Sequence variation at the interface of an antibody Fv with a bacterial DUF559 domain-containing protein

The surface that this antibody Fv covers on its target, a bacterial DUF559 domain-containing protein, combines a greasy strand, two flanking helices and a loop. Charged and polar residues ring the oily centre. Every structure and every binding outcome described here comes from computation; none has been measured.

Target sequence: MIEGELAYPDLSWPELRVGLEYNGEIHLLDRRTYGTEMNRIRTFQDHGWDLNILVLDDLEDPALRWKWIQWLAEKLNRRSQRAG

Starting design, heavy chain variable domain (HC) then light chain variable domain (LC): VH: DVQLQESGPSLVKPSQTLSLTCSVTGDSITSGYWSWIRKFPGNRLEYMGYVDYSGDTLYNPSLKSRISITRDTSKNQYYLDLNSVTTEDTATYYCANLRRDYWGQGTLVTVSA VL: DIVLTQSPATLSVTPGNSVSLSCRASQSVAFKLHWYQQKSHESPRLLIKYASILASGIPSRFSGSGSGTDFTLSINSVETEDFGMYFCQQSFFPLKTFGGGTKLEIK

Predicted starting complex, target first:
């Protein structure tokens, strides 16, 4: 099970396949680690997840905060309707 | 006002190292992400990499063995070194902070024998 | 690497008409897709950030839409000052990528 062997996103709704990943420091790693994290994200996307990667600016800028909150609300609402 | 200004040679010979400086005024390079981007003849843009607020870097894998981005916080400058250039490295080079929409004016570097 | 494919490569338009430019990502970038304009001999100028947020100082005739893999830049009532190159750029991953560009020219 691919998802069962990978760490879930930092904040996730696995039954709805929606998640948020905070990636403030992860891009600072070497190329091998960067490639591995990109492959992990791609694997979740290939298995139907809606993911967003947040950086510090997404949390601190009010306009960007509104954007990802609205993105999240839209994805959870749409996924809940399909599941119900 | 924030200004980014590229400086360096406009002509470099093949196999040499292309070295550019970005001088930043009006903001500190100890905050945010500071990038090099180039535009080839034919209008293709390539993101080369960045140095961040802590001095860590990310490089485009296509340039990994040739690229170095460094900084000097006391001068509020950051630098591009691109080793072993060929004529395919002829481009206009920009320094930029994409998140804050800061761009230098660009400097054309021609690699020619 | 995320590939951004822009279409059409060239778009000829009579001033006053409206146009739409397309950017398609090879995988989802959520809403982290930005649009730039670049005129000859100038640096790129941010038009739209995060798919749909108009950048500071940009006329309201510019707008953006889309999420995931399909994005559109719209210019309502094109003005002569609008011709030039248009690029999309993703910031979903730390390694940024640009689209190949669309040239907007006067018909």

HC and LC are each numbered sequentially from their own first residue. In the starting model, LC does most of the work. Its Phe92 and Phe93 cover target Met38, Ile41 and the strand from Leu51 to Ile53, while LC Phe31 lies against target Trp68 and Trp71. LC Lys32 forms a salt bridge with target Asp58. HC contributes Leu58 and Pro61 near the target's first helix, and Arg99, which pairs with target Asp57 and Asp61.

The first variant carries HC serine 54 to phenylalanine (CDR-H2) and HC arginine 99 to lysine (CDR-H3). It is a much poorer predicted binder than the current lead, here the starting design. Ser54 has no steady target contact, whereas Arg99 bridges target Asp57 and Asp61. The model finds no reliable placement for the variant, so its new contacts cannot be read. Lysine keeps the positive charge, so charge alone does not account for the loss, and the two substitutions are not separated.

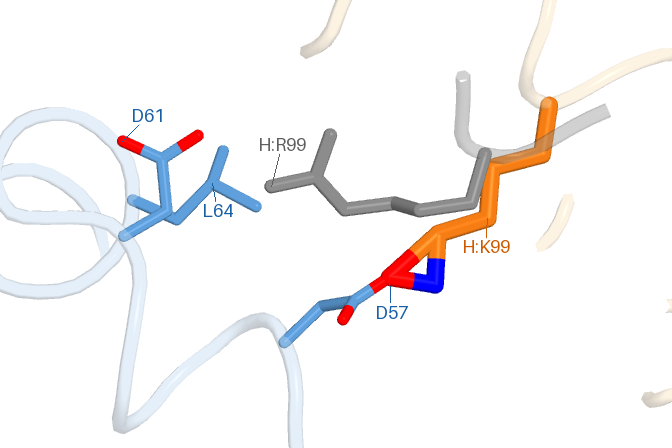
Close-up of HC arginine 99 to lysine, with the old side chain gray, the new one orange, and target Asp57, Asp61 and Leu64 blue. In every panel, a dashed line is a polar contact in that particular model; the text follows the consensus of the predictions, so the two can differ.

The next variant pairs LC phenylalanine 31 to tyrosine (CDR-L1) with LC leucine 95 to valine (CDR-L3). It is a better predicted binder and becomes the current lead. Tyr31 keeps the contacts of Phe31 with target Asn52, Lys67, Trp68 and Trp71, and its side chain adds hydrogen bonds to Asn52 and to the backbone of Trp68. Val95 keeps its backbone hydrogen bond to target Tyr34 and also rests against that residue. The added hydroxyl plausibly helps at a site that is both aromatic and polar, though the pair is tested only together.

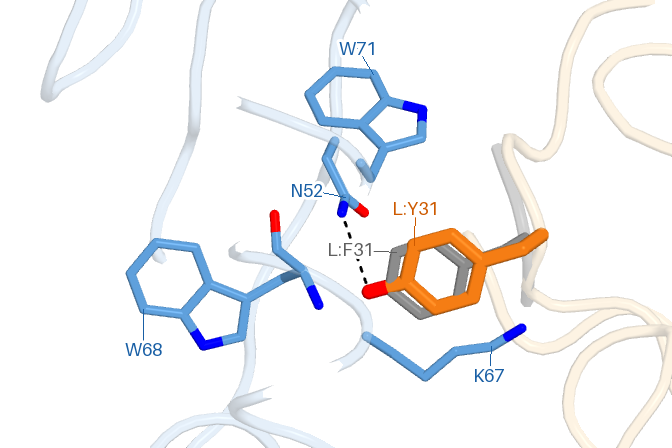
Close-up of LC phenylalanine 31 to tyrosine, with target Asn52, Lys67, Trp68 and Trp71.

HC threonine 57 to methionine (CDR-H2) and LC isoleucine 53 to glutamine (CDR-L2) come next, and the resulting variant is a much poorer predicted binder. The current lead stands. Thr57 only grazes target Leu28, while Ile53 lies against target Lys67. With no dependable pose for the variant, the contacts do not show which substitution does the harm.

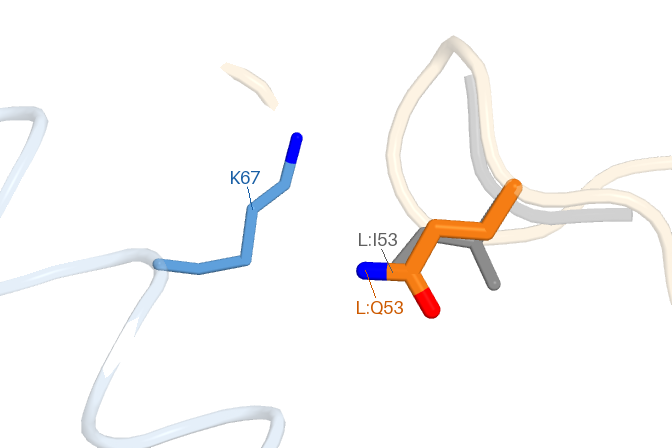
Close-up of LC isoleucine 53 to glutamine near target Lys67, with the variant laid onto the earlier design's pose.

In the following variant, LC tyrosine 31 to phenylalanine and LC lysine 32 to tyrosine change neighbours in CDR-L1. This, too, is a much poorer predicted binder, and the current lead is kept. Tyr31 gives up its hydroxyl, and Lys32 gives up both its salt bridge with target Asp58 and its side-chain hydrogen bond to the backbone of target Ile53. The model cannot place the variant with confidence. Since the starting design holds a pose with Phe31, suspicion leans towards the lost positive charge at 32, but no variant isolates it.

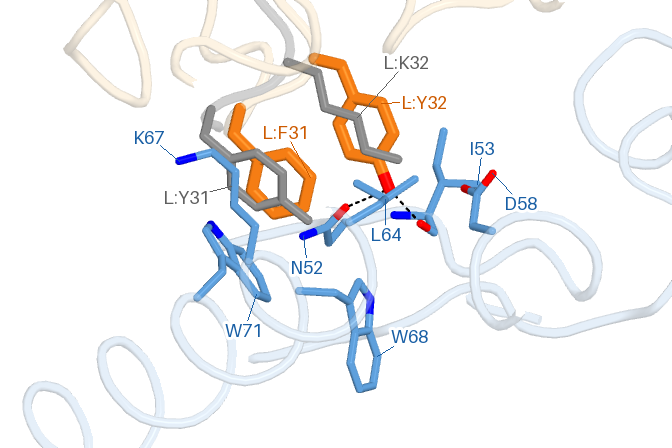
Close-up of LC tyrosine 31 to phenylalanine and LC lysine 32 to tyrosine, with target Asn52, Ile53, Asp58, Leu64, Lys67, Trp68 and Trp71.

Two CDR-H2 neighbours change in the variant with HC threonine 57 to serine and HC leucine 58 to tryptophan, a poorer predicted binder that leaves the current lead in place. Trp58 makes fuller contact with target Tyr34 than Leu58 does, and HC Tyr33 gains a side-chain hydrogen bond to the backbone of target Ile26. The modelled pose shifts, however. HC Arg99 loses its salt bridge with target Asp61, LC Tyr31 its bond to the backbone of Trp68, and LC Phe93 its contact with Ile53. The larger side chain may gain locally at the expense of the rest of the interface.

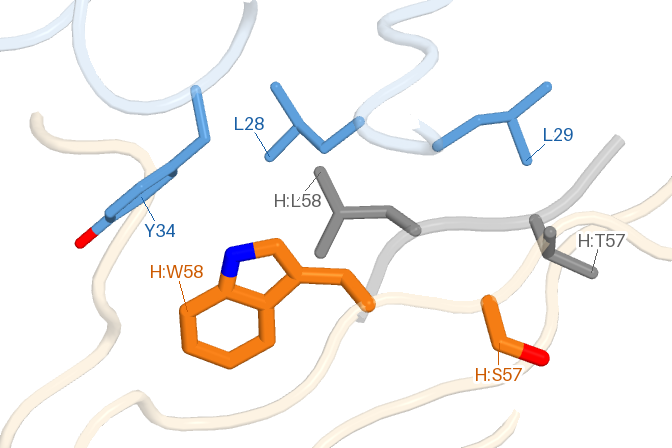
Close-up of HC leucine 58 to tryptophan and HC threonine 57 to serine, with target Leu28, Leu29 and Tyr34.

Within CDR-L3, LC phenylalanine 92 to alanine and LC proline 94 to valine give a much poorer predicted binder, so the current lead is unchanged. Phe92 fills the greasy patch formed by target Ile41, Leu51 and Ile53, beside Asn52, and Pro94 touches target Ile26 and Tyr34. No trustworthy pose emerges for the variant. Alanine is far too small to cover the same oily surface, which probably contributes, although Pro94 changes as well.

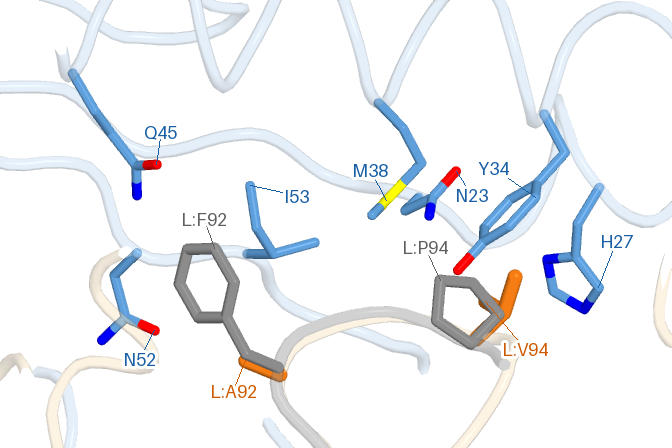
Close-up of LC phenylalanine 92 to alanine and LC proline 94 to valine, with target Asn23, His27, Tyr34, Met38, Gln45, Asn52 and Ile53.

The next pair is HC leucine 58 to serine (CDR-H2) and LC alanine 30 to methionine (CDR-L1). The variant is a much poorer predicted binder and is not carried forward. Leu58 lightly touches target Leu28 and Tyr34, and Ala30 sits against target Trp71. The first substitution removes greasy surface and the second adds bulk, but without a credible pose the damage cannot be assigned to either.

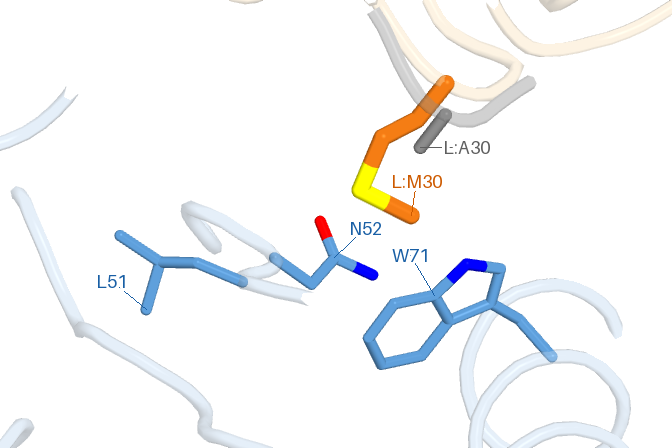
Close-up of LC alanine 30 to methionine, with target Leu51, Asn52 and Trp71.

HC tyrosine 53 to arginine (CDR-H2) and HC arginine 99 to serine (CDR-H3) together make a better predicted binder, which becomes the current lead. The contacts do not explain this. Residue 53 brushes target Leu56 before and after, while Ser99 loses the salt bridges to target Asp57 and Asp61 and gains no steady contact in return. Evidently those bridges are not indispensable in this setting.

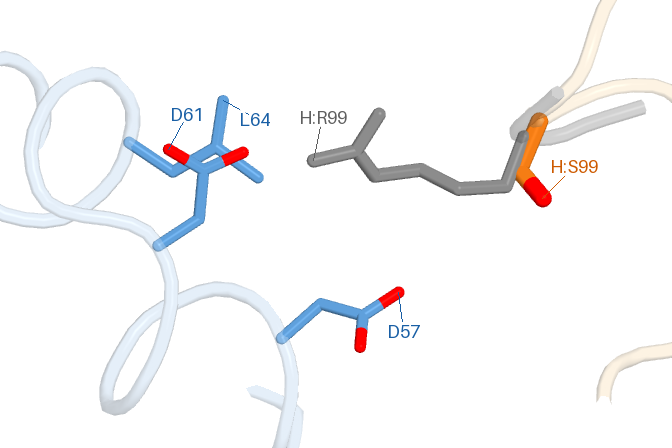
Close-up of HC arginine 99 to serine, with target Asp57, Asp61 and Leu64.

Joining HC leucine 58 to tyrosine with LC tyrosine 31 to isoleucine yields a much poorer predicted binder; the current lead holds. In that lead, Leu58 lies against target His27, and Tyr31 bonds to target Asn52 while resting on Lys67, Trp68 and Trp71. Isoleucine is greasy but has neither a ring nor a hydroxyl, a likely handicap here. The pose is unreliable, and the change at 58 clouds the reading.

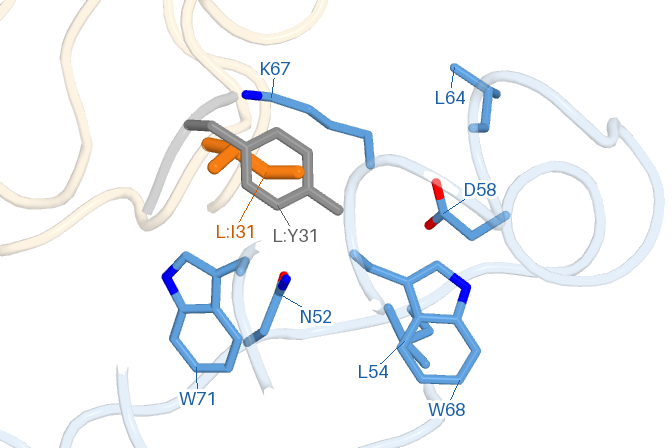
Close-up of LC tyrosine 31 to isoleucine, with target Asn52, Leu54, Asp58, Leu64, Lys67, Trp68 and Trp71.

With HC aspartate 52 to glutamine (CDR-H2) and LC tyrosine 31 to lysine, the variant is again a much poorer predicted binder than the current lead, which remains. Asp52 only skims target His27. At position 31, lysine brings a positive charge close to target Lys67 in place of an aromatic ring, so repulsion is a reasonable suspicion. The variant has no settled pose to confirm it.

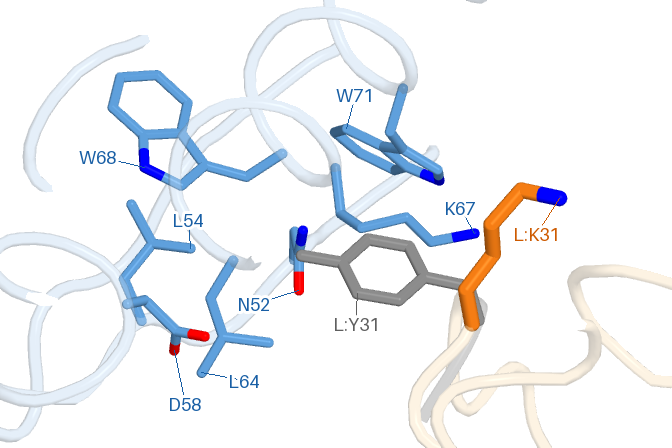
Close-up of LC tyrosine 31 to lysine, with the variant laid onto the earlier design's pose beside target Asn52, Leu54, Asp58, Leu64, Lys67, Trp68 and Trp71.

LC serine 28 to glycine (CDR-L1) and LC phenylalanine 93 to tryptophan (CDR-L3) leave predicted binding about the same, and the current lead is retained. Gly28 preserves the backbone hydrogen bond to target Gln45, which needs no side chain. Trp93 still covers target Met38 and Ile41, exchanging Ile53 for Tyr34 and Glu37. A large aromatic side chain appears to suit this greasy site in either form.

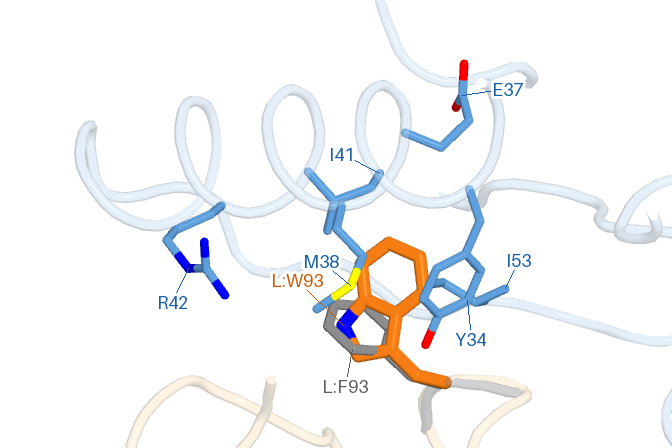
Close-up of LC phenylalanine 93 to tryptophan, with target Tyr34, Glu37, Met38, Ile41, Arg42 and Ile53.

When HC tyrosine 50 to phenylalanine (CDR-H2) is combined with LC serine 28 to tyrosine, the variant is a much poorer predicted binder, and the current lead stays. HC residue 50 goes from a faint touch on target His27 to no steady contact. LC Tyr28 gains a hydrogen bond to target Trp71 but loses the backbone bond to Gln45. Nearby, LC Gln27 also loses its bond to Gln45, and LC Phe92 its contact with Ile41. Bulk at LC 28 may disturb its surroundings.

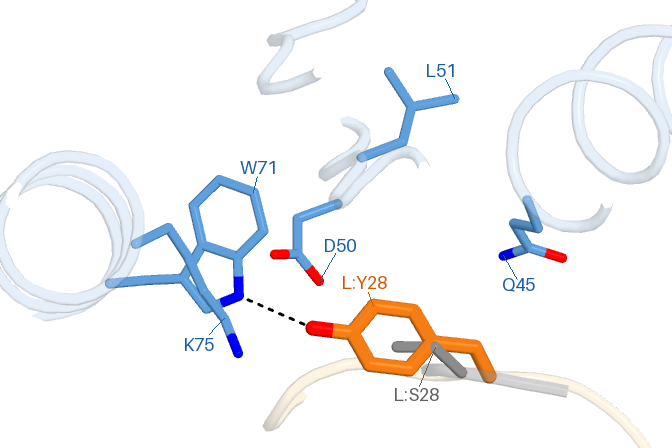
Close-up of LC serine 28 to tyrosine, with target Gln45, Asp50, Leu51, Trp71 and Lys75.

LC serine 28 to threonine and LC tyrosine 50 to leucine (CDR-L2) produce a poorer predicted binder, and the current lead is not replaced. Thr28 touches target Gln45 but no longer makes the backbone hydrogen bond. Leu50 rests on target Lys67, losing the contact with Leu64 and the backbone bond to Lys67 that Tyr50 makes. LC Ile53 also leaves Lys67, and LC Phe92 leaves Ile41. The combined loss of contacts fits the result without separating the two substitutions.

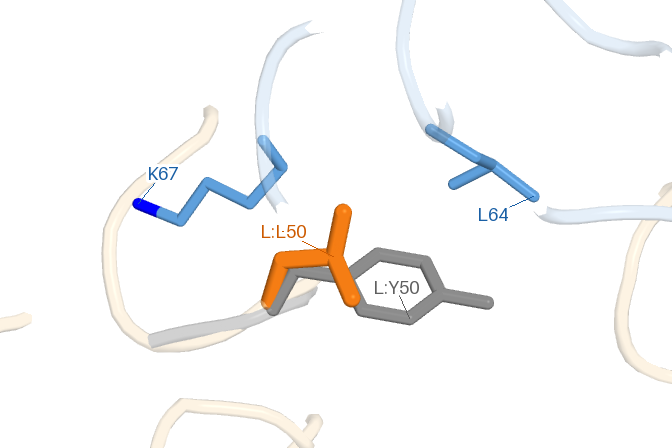
Close-up of LC tyrosine 50 to leucine, with target Leu64 and Lys67.

The variant with LC tyrosine 31 to tryptophan and LC serine 52 to lysine (CDR-L2) is a much poorer predicted binder, leaving the current lead as it is. Tryptophan stays aromatic but is larger than tyrosine, while Lys52 puts a positive charge where Ser52 lightly touches target Lys67. Size and like charge are both possible causes, and the model offers no firm pose to choose between them.

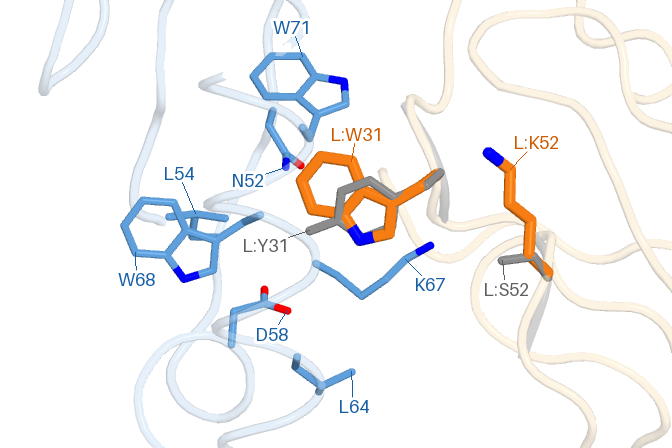
Close-up of LC tyrosine 31 to tryptophan and LC serine 52 to lysine, with the variant laid onto the earlier design's pose beside target Asn52, Leu54, Asp58, Leu64, Lys67, Trp68 and Trp71.

HC tyrosine 50 to lysine, together with LC serine 28 to threonine, makes a much poorer predicted binder, so the current lead persists. Lys50 has no steady contact where Tyr50 grazes target His27, and HC Asp52 now lies near target Glu25, a pairing of like charges. Thr28 again swaps its backbone bond for side-chain contact with target Gln45. LC Gln27 loses its bond to Arg42, and LC Pro94 its contact with Ile26. Repulsion between the two acids may contribute.

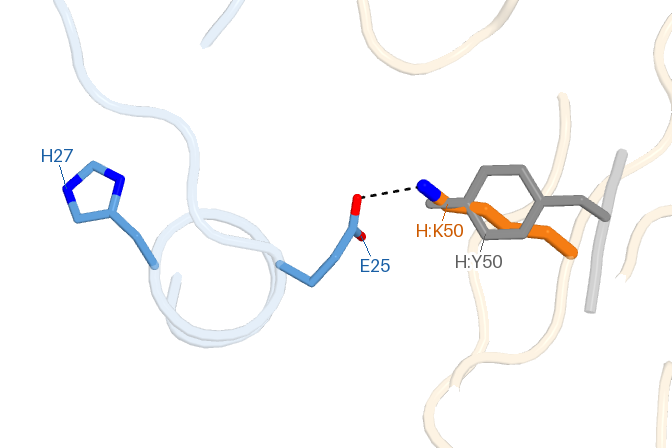
Close-up of HC tyrosine 50 to lysine, with target Glu25 and His27.

HC aspartate 56 to lysine (CDR-H2) and LC valine 95 to isoleucine (CDR-L3) give a better predicted binder, which becomes the current lead. Asp56 sits on target Leu28; Lys56 rests instead on His27 and Leu29, and HC Leu58 now lies against target Tyr34. Ile95 keeps both the backbone hydrogen bond and the contact with Tyr34. The longer lysine chain may offer more surface to the loop, but the share owed to each substitution is unknown.

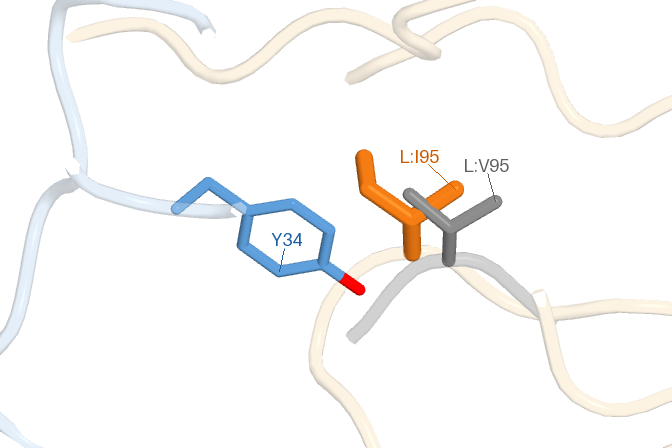
Close-up of LC valine 95 to isoleucine beside target Tyr34.

HC serine 99 to arginine and LC isoleucine 95 to valine bring no real change in predicted binding, and the current lead is kept. Arg99 restores the salt bridges to target Asp57 and Asp61, where Ser99 barely reaches Asp57, and Val95 holds the same contacts with Tyr34 as Ile95. The regained bridges bring no net predicted benefit in this pairing, perhaps because burying charge has a cost.

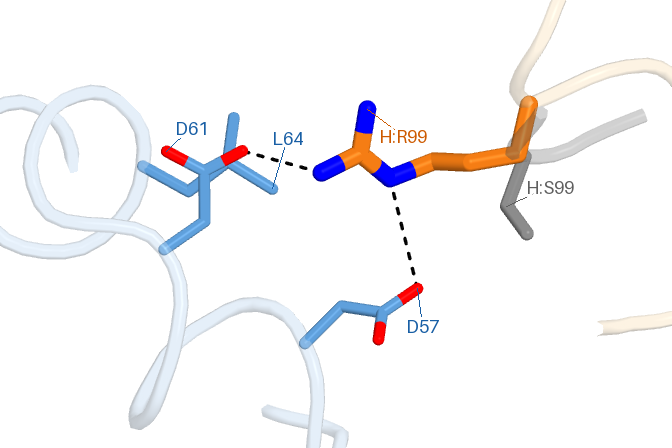
Close-up of HC serine 99 to arginine, with target Asp57, Asp61 and Leu64.

The best design overall therefore carries HC Arg53, Lys56 and Ser99 with LC Tyr31 and Ile95. It is a much better predicted binder than the starting design, and its modelled interface is moderately confident.

Final design, HC then LC: VH: DVQLQESGPSLVKPSQTLSLTCSVTGDSITSGYWSWIRKFPGNRLEYMGYVDRSGKTLYNPSLKSRISITRDTSKNQYYLDLNSVTTEDTATYYCANLSRDYWGQGTLVTVSA VL: DIVLTQSPATLSVTPGNSVSLSCRASQSVAYKLHWYQQKSHESPRLLIKYASILASGIPSRFSGSGSGTDFTLSINSVETEDFGMYFCQQSFFPIKTFGGGTKLEIK

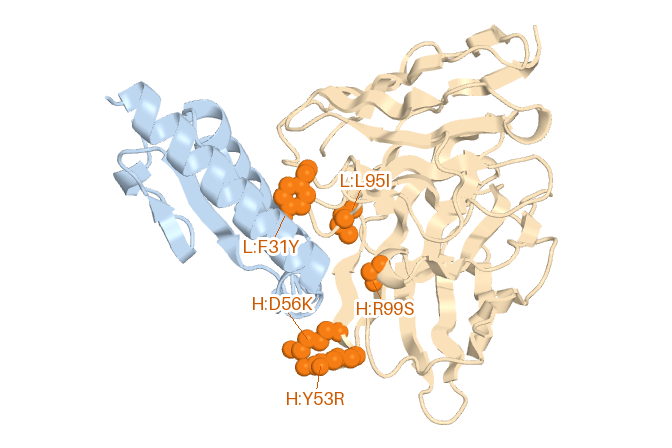
The whole final complex, with the target pale blue, the binder pale orange, and the side chains that differ from the starting design shown as orange spheres.

What this target wants from a binder, as far as the predictions go, is a light chain that covers its greasy strand and neighbouring helices. They favor large aromatic side chains at LC 92 and 93, where phenylalanine serves at both and tryptophan is tolerated at 93. At LC 31 they favor tyrosine, which offers a ring and a hydroxyl to target Asn52, Trp68 and Trp71; phenylalanine, isoleucine, lysine and tryptophan all appear in much poorer variants, each with a companion substitution. LC 32 is best left as lysine, facing target Asp58, and LC 50 as tyrosine, though both rest on paired evidence. LC 28 calls for a small residue that keeps the backbone bond to Gln45: glycine is tolerated, while threonine and tyrosine occur only in poorer variants. LC 95 accepts valine or isoleucine against Tyr34.

On the heavy chain, the predictions favor leucine at 58, since serine, tyrosine and tryptophan all accompany losses, and tyrosine at 50. Lysine at 56 and arginine at 53 belong to improved pairs, without proof of their separate worth. HC 99 does not require a salt bridge, as serine and arginine both fit good predicted binders. The changes to avoid are shrinking the aromatic core, adding positive charge beside target Lys67, and enlarging side chains that already fit closely.